Design review of a minibinder against acyl-CoA-binding protein

The target was acyl-CoA-binding protein from Mesangiospermae.

Target sequence: MGLKEEFEEHAEKVKTLPAAPSNDDMLILYGLYKQATVGPVNTSRPGMFNMREKYKWDAWKAVEGKSKEEAMGDYITKVKQLFEAAGSS

Starting binder sequence: SLDEAEREALAIIRDSGASPRTRRIIKRFMRNVLRQARRRGASSPRAQLEILRRVSVFAEIAAGADENQ

Predicted structure:
Amino acid sequence: MGLKEEFEEHAEKVKTLPAAPSNDDMLILYGLYKQATVGPVNTSRPGMFNMREKYKWDAWKAVEGKSKEEAMGDYITKVKQLFEAAGSS
Amino acid sequence: SLDEAEREALAIIRDSGASPRTRRIIKRFMRNVLRQARRRGASSPRAQLEILRRVSVFAEIAAGADENQ
Repeated sequence: MGLKEEFEEHAEKVKTLPAAPSNDDMLILYGLYKQATVGPVNTSRPGMFNMREKYKWDAWKAVEGKSKEEAMGDYITKVKQLFEAAGSS
Repeated sequence: SLDEAEREALAIIRDSGASPRTRRIIKRFMRNVLRQARRRGASSPRAQLEILRRVSVFAEIAAGADENQ
């Protein structure tokens, strides 16, 4: 199984987490997902009137230095950690 | 109110582009988040924003992972 296929598998698997991850963990996953699928941030930072979008953008910006492949690997690792923490295994 | 947050979260899910199956999964996630907030009495505007952020983030990830993306 290739890296992209494993990444996509874990993106699907995250839908089955038994408990909602913390806000911080969700944002980490979001940033890595965007970096892996789009690449570095390509939009302006949202203003304070769009706080929900600002937090999402900041999470994406935080990982802009990662290659798409590195972001895929880090995403996979994070999903595995979340399942271990939830006790799914 | 958390009822207003739920209404807005449902709109986020509807607009996500997710398949019907994936939208059902996101709604379940939303209901779990709202249940926890109601149990803790966390209904402030800040809590509502955090709920909507979690739903929006999860919806975007889940919709992006749909097999038809």

All structures were computed, and each outcome came from comparing modelled interfaces, with nothing measured.

The first mutant changed Asn32 to Ser in the binder's second helix and was predicted to be strongly beneficial. Neither side chain had a consistent partner on the target. Elsewhere, binder Phe29 and Arg54 came to rest against target Met26, while Arg54 lost its hydrogen bond to target Asn23. These shifts did not clearly explain so large a gain. The Ser32 design became the running best.

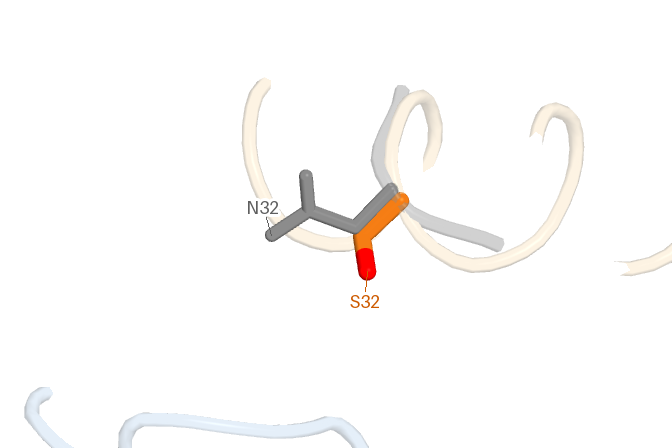
Binder Asn32 to Ser, with the old side chain gray and the new one orange; target residues, blue in close-ups, were too distant to be drawn here. The close-ups each come from a single predicted structure, whose polar contacts are dashed; the text counts only contacts that most of the models share.

Binder Ile12 to Val, Arg21 to Val and Phe58 to Leu, one edit in each helix, together made binding far less likely by the model. Ile12 and Arg21 had only grazed target Arg52 and Glu12, respectively, whereas Phe58 had lain against target Lys15 and Met26. The mutant could not be placed reliably on the target. Loss of the aromatic ring was a plausible cause, but its effect could not be separated from the other edits.

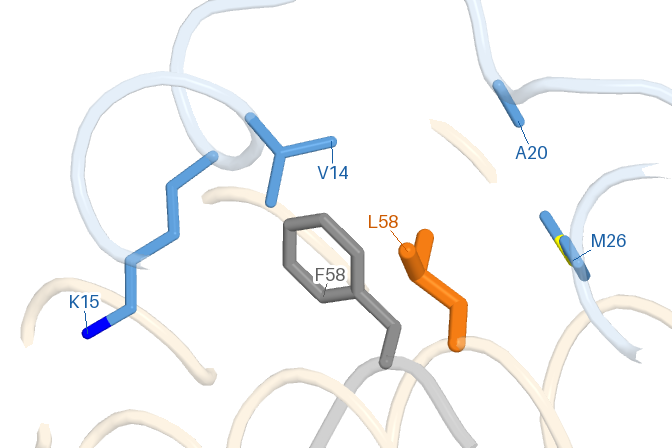
Binder Phe58 to Leu, with target Val14, Lys15, Ala20 and Met26.

Changing Val57 to Trp in the binder's third helix was predicted to destabilize the complex severely. Valine had fitted among target Met26, Tyr30 and Lys56, and with tryptophan no convincing binding mode emerged. The indole was probably too large for that space.

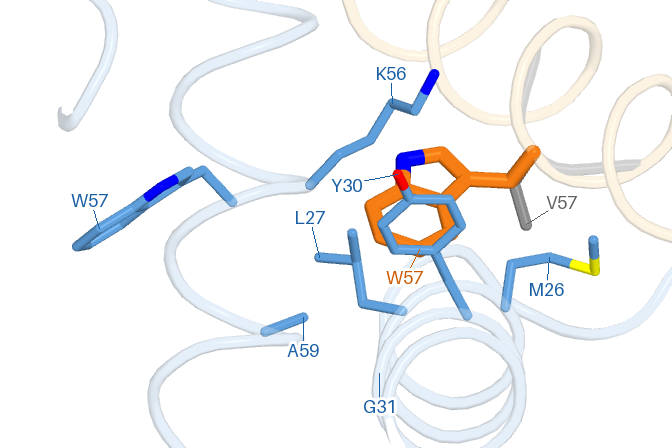
Binder Val57 to Trp laid onto the earlier design's pose, with target residues including Met26, Leu27, Tyr30 and Lys56.

One turn along the same helix, Ile61 to Met was predicted to be deleterious. Isoleucine had touched target Leu29 and Tyr33, and methionine kept these partners while also reaching target Tyr30. However, binder Leu49 lost its packing with target Arg52, as did binder Arg54 with target Met26. A compact, branched side chain may have seated the helix better than a long, flexible one.

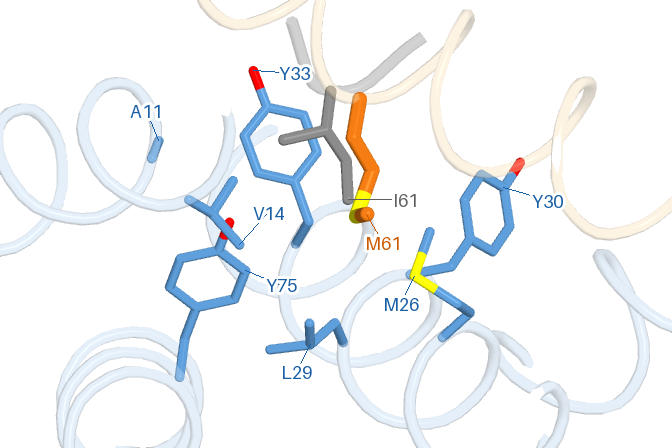
Binder Ile61 to Met, with target residues including Leu29, Tyr30 and Tyr33.

The next mutant combined binder Ile12 to Ala, Ile25 to Arg and Ala62 to Trp, and the model made it much less likely to bind. Ile25 in the second helix and Ala62 in the third had both rested against target Lys15, while Ile12 had been marginal to the interface. No dependable pose was found. Arginine could have repelled the lysine and tryptophan could have crowded it, though this mutant isolated neither effect.

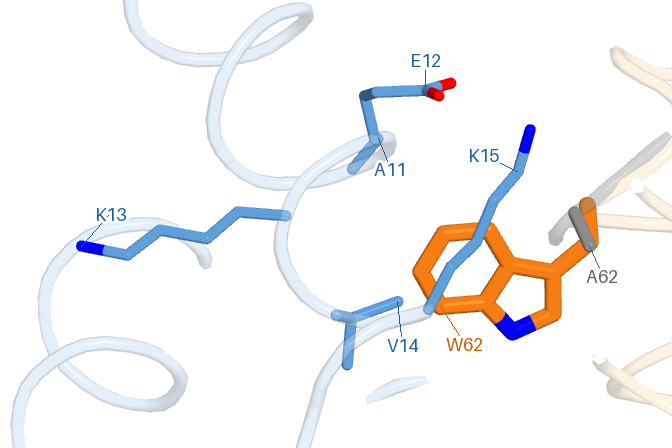
Binder Ala62 to Trp laid onto the earlier design's pose, with target Ala11 through Lys15.

Binder Ile25 to Thr, made alone, was predicted to be strongly deleterious. Threonine still touched target Lys15, and the interface gained hydrogen bonding elsewhere, although binder Arg54 parted from target Met26. The contacts did not account well for the size of the penalty. Possibly the smaller, more polar threonine was a poorer cover for the hydrocarbon stem of the lysine.

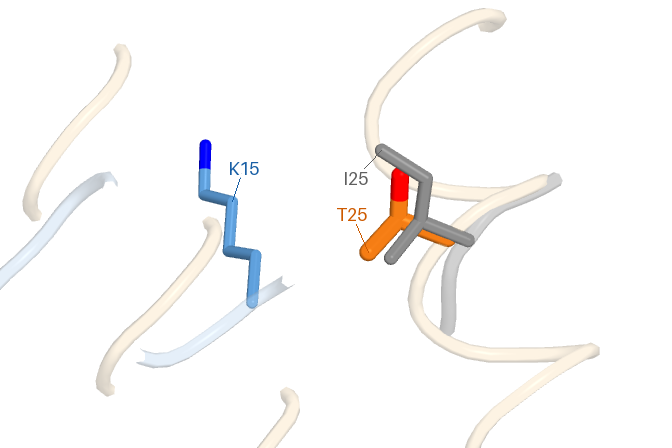
Binder Ile25 to Thr beside target Lys15.

In the binder's third helix, Arg54 to Ser was predicted to stabilize the complex greatly. Arginine had hydrogen-bonded to the backbone of target Pro21 and lain across target Asn23 and Met26. Serine instead formed a hydrogen bond to Asn23, and binder Glu50, a turn away, gained one to the same residue. A short polar side chain appeared to suit this spot, perhaps because it left room for both to engage the asparagine. Ser54 joined Ser32 in the running best.

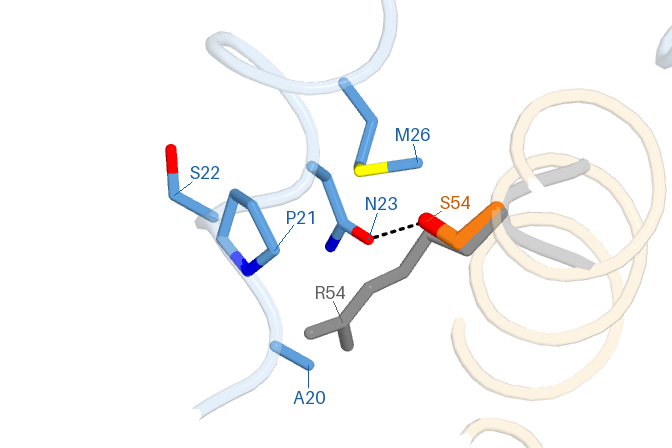
Binder Arg54 to Ser, with target Ala20, Pro21, Ser22, Asn23 and Met26.

With binder Ala62 to Gln, the model found binding far less likely than for the new running best. Alanine had sat against target Lys15, and the glutamine mutant had no trustworthy placement. Together with the earlier mutant containing Trp62, this suggested that the third helix passed too close to the target here to accept a long side chain.

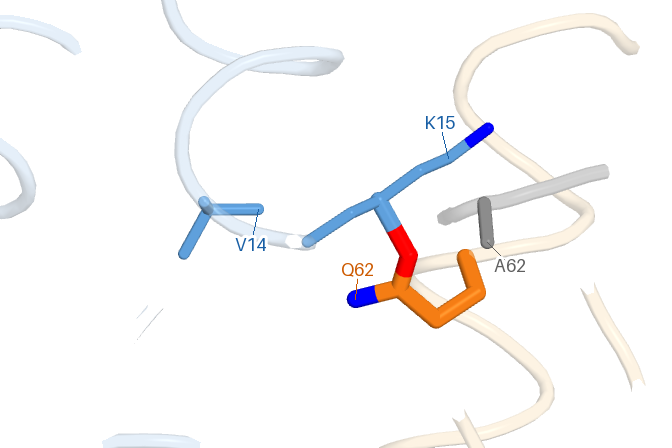
Binder Ala62 to Gln, with target Val14 and Lys15.

Shortening binder Glu50 to Ser was predicted to destabilize the complex. Glutamate had both packed against target Asn23 and hydrogen-bonded to it, but serine scarcely reached it. New packing of binder Ile12 and Ser56 against target Arg52 apparently did not compensate. Serine could bridge the gap to Asn23 from position 54, but seemed too short to do so from position 50.

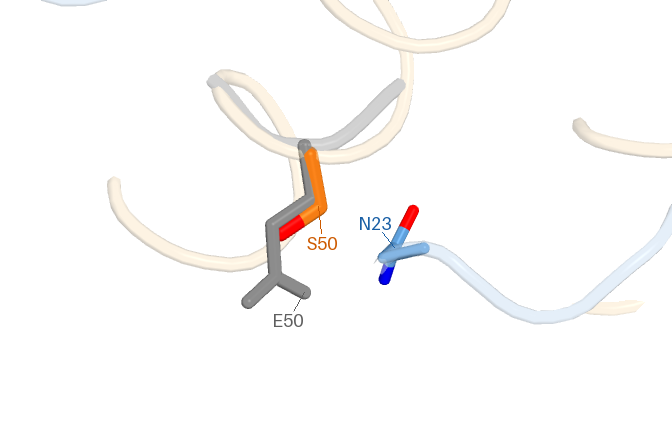
Binder Glu50 to Ser beside target Asn23.

Binder Ile12 to Glu, Thr22 to Tyr and Arg53 to Phe, spread over the three helices, were predicted to be highly deleterious as a set. The new glutamate formed a salt bridge with target Arg52, while tyrosine replaced the threonine's hydrogen bond to target Lys15 with packing. Phe53 kept the arginine's contacts with target Leu27 and Arg52 but exchanged target Tyr55 for Asn23 and Met26, and binder Ser54 lost its hydrogen bond to Asn23. The lost hydrogen bonds may have outweighed the salt bridge, but no single edit could be blamed.

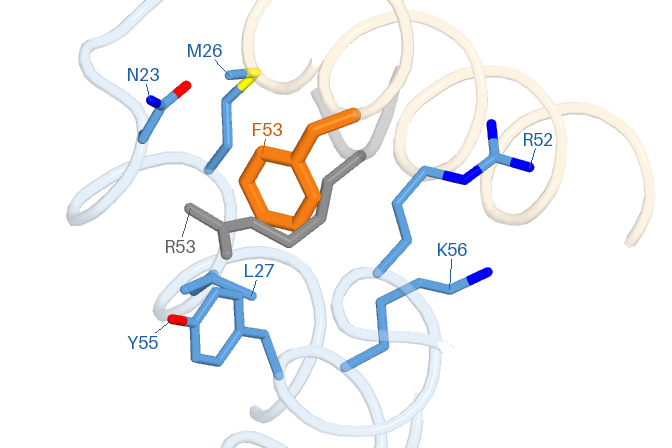
Binder Arg53 to Phe, with target Asn23, Met26, Leu27, Arg52, Tyr55 and Lys56.

Near the end of the binder's third helix, Ala65 to Val made binding less likely by the model. Alanine had touched target Ala11, and valine extended to target Glu12 and Lys15 as well, while binder Asn68 lost contact with target Glu8. The extra bulk may have nudged the helix end away, and valine's lower helix propensity could also have contributed.

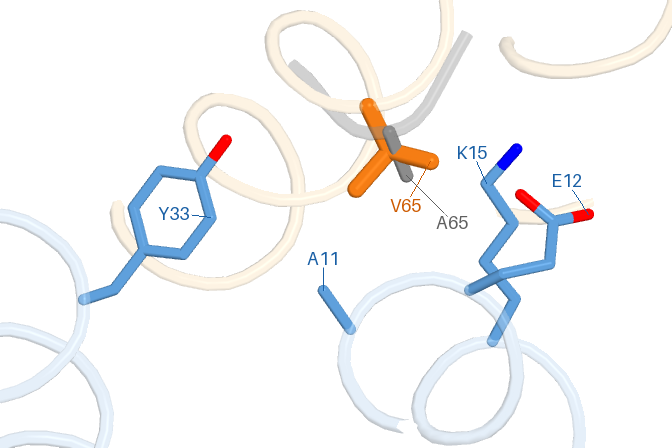
Binder Ala65 to Val, with target Ala11, Glu12, Lys15 and Tyr33.

Trimming Phe29 to Ala in the binder's second helix was predicted to be strongly destabilizing. The ring had spanned target Ala20, in a loop, and Met26, in the helix that follows. Alanine made no lasting contact with the target, so the edit most likely left this hydrophobic patch partly uncovered.

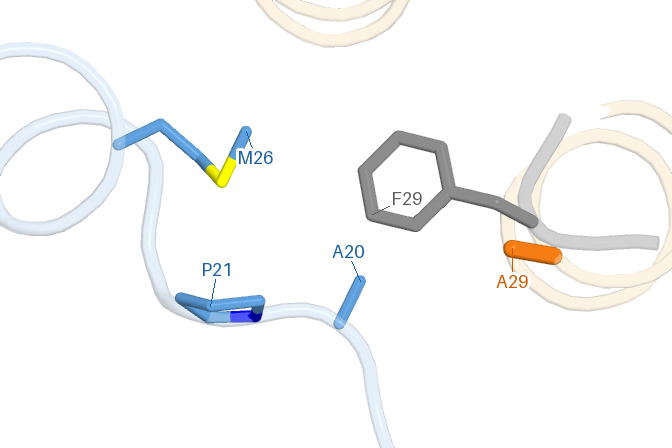
Binder Phe29 to Ala, with target Ala20, Pro21 and Met26.

Another mutant combined Glu4 to Pro in the binder's first helix with Arg53 to Ile and Val57 to Ala in the third, and was predicted to be beneficial. Position 4 had no regular target contact before or after. Ile53 retained the arginine's partners, target Leu27, Arg52 and Tyr55, while Ala57 stayed against target Met26 and Tyr30 but no longer reached Lys56. Binder Ile12 gained packing with target Arg52, binder Phe29 met target Pro21, and binder Ser32 now hydrogen-bonded to the backbone of target Ala20, although binder Glu50 lost a hydrogen bond to target Asn23.

Removing a positive charge beside target Arg52 may have helped, as may a closer fit of the smaller side chains, but the credit could not be divided. All three edits were carried into the running best.

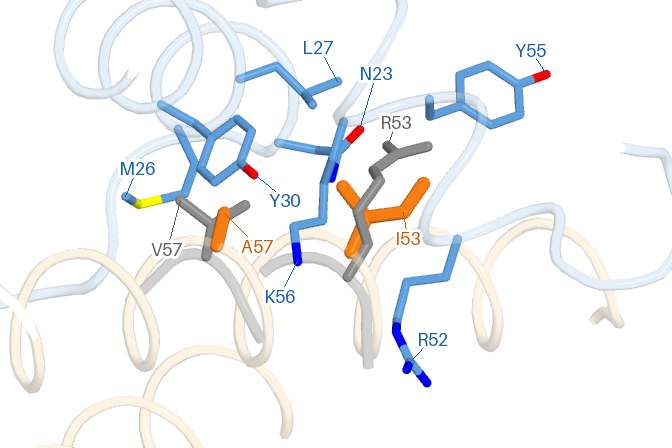
Binder Arg53 to Ile and Val57 to Ala, with target residues including Met26, Leu27, Tyr30, Arg52 and Tyr55.

On that background, binder Ile53 to Val was predicted to be neutral. Valine touched target Leu27, Arg52 and Tyr55 just as isoleucine had, suggesting that either branched hydrophobic side chain was enough for this site. The running best kept Ile53.

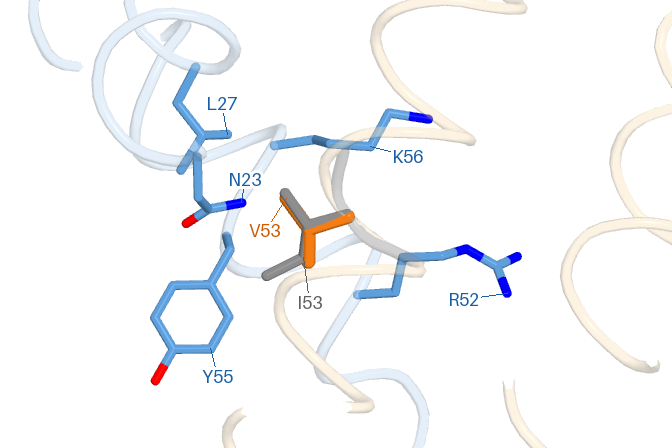
Binder Ile53 to Val, with target Asn23, Leu27, Arg52, Tyr55 and Lys56.

Binder Phe29 to Pro left the design far less likely to bind, by the model. Phenylalanine had covered target Ala20, Pro21 and Met26, whereas proline met only the target loop at Ala19 and Ala20. Binder Gln36 also lost its hydrogen bond to the Ala20 backbone. As with alanine, the missing ring and its reach to Met26 offered a likely explanation, and proline may additionally have distorted the second helix.

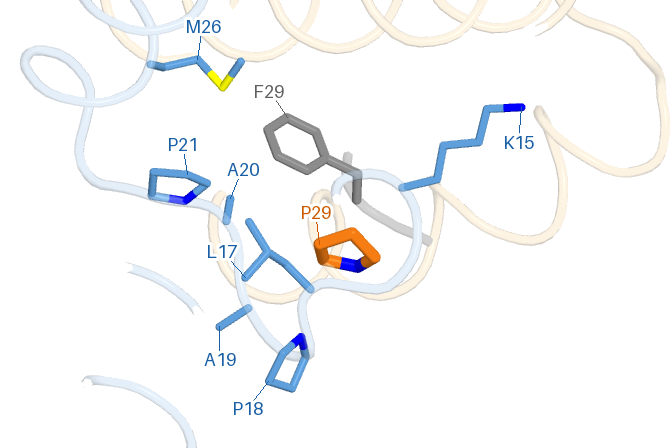
Binder Phe29 to Pro, with target residues including Ala19, Ala20, Pro21 and Met26.

Close to the binder's C terminus, Asn68 to Ser had an essentially neutral predicted effect. Both side chains lay against target Glu8 and no other contact changed, consistent with a tolerant position at the rim. The edit was not kept.

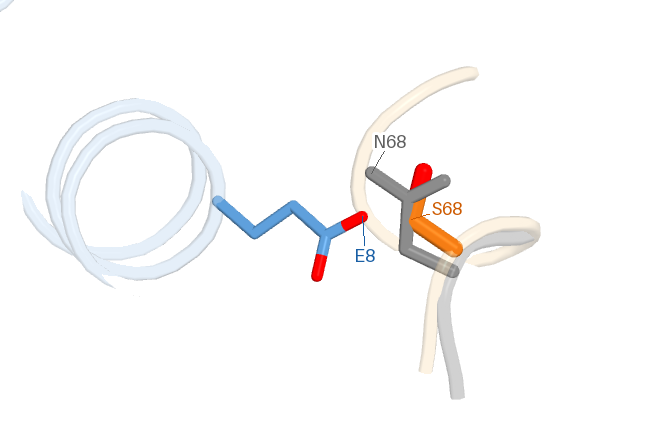
Binder Asn68 to Ser beside target Glu8.

The best design overall carried Glu4 to Pro, Asn32 to Ser, Arg53 to Ile, Arg54 to Ser and Val57 to Ala. By the model it was far more likely to bind than the starting design, and its interface was predicted with confidence.

Final binder sequence: SLDPAEREALAIIRDSGASPRTRRIIKRFMRSVLRQARRRGASSPRAQLEILISVSAFAEIAAGADENQ

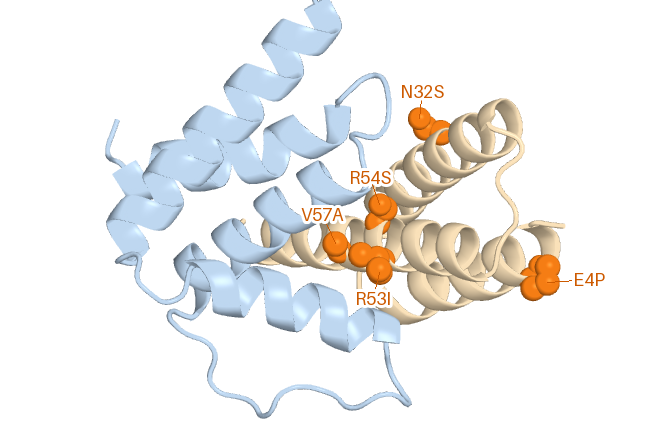
The whole final complex, with the target pale blue, the binder pale orange and the side chains that differ from the start shown as orange spheres.

Taken together, the predictions favored a binder whose third helix carried most of the interface with closely fitted side chains. They favored isoleucine or valine at 53 against target Leu27, Arg52 and Tyr55, serine at 54 and glutamate over serine at 50 beside target Asn23, and a small residue at 57 against target Met26 and Tyr30. Further along, they preferred isoleucine to methionine at 61 against target Leu29 and Tyr33, and alanine at 62 and 65 facing target Lys15 and Ala11. Binder Phe58 lay on target Val14, Lys15 and Met26 but was never varied alone. Binder Glu60, never edited, formed salt bridges with target Lys34 and Lys56.

On the binder's second helix, the predictions favored isoleucine at 25 against target Lys15, phenylalanine at 29 across target Ala20, Pro21 and Met26, and serine at 32, whose benefit appeared before it had any steady contact. They argued against added bulk at binder positions 57, 62 and 65, against a return to arginine at 54, against a polar residue at 25, and against removing the ring at 29.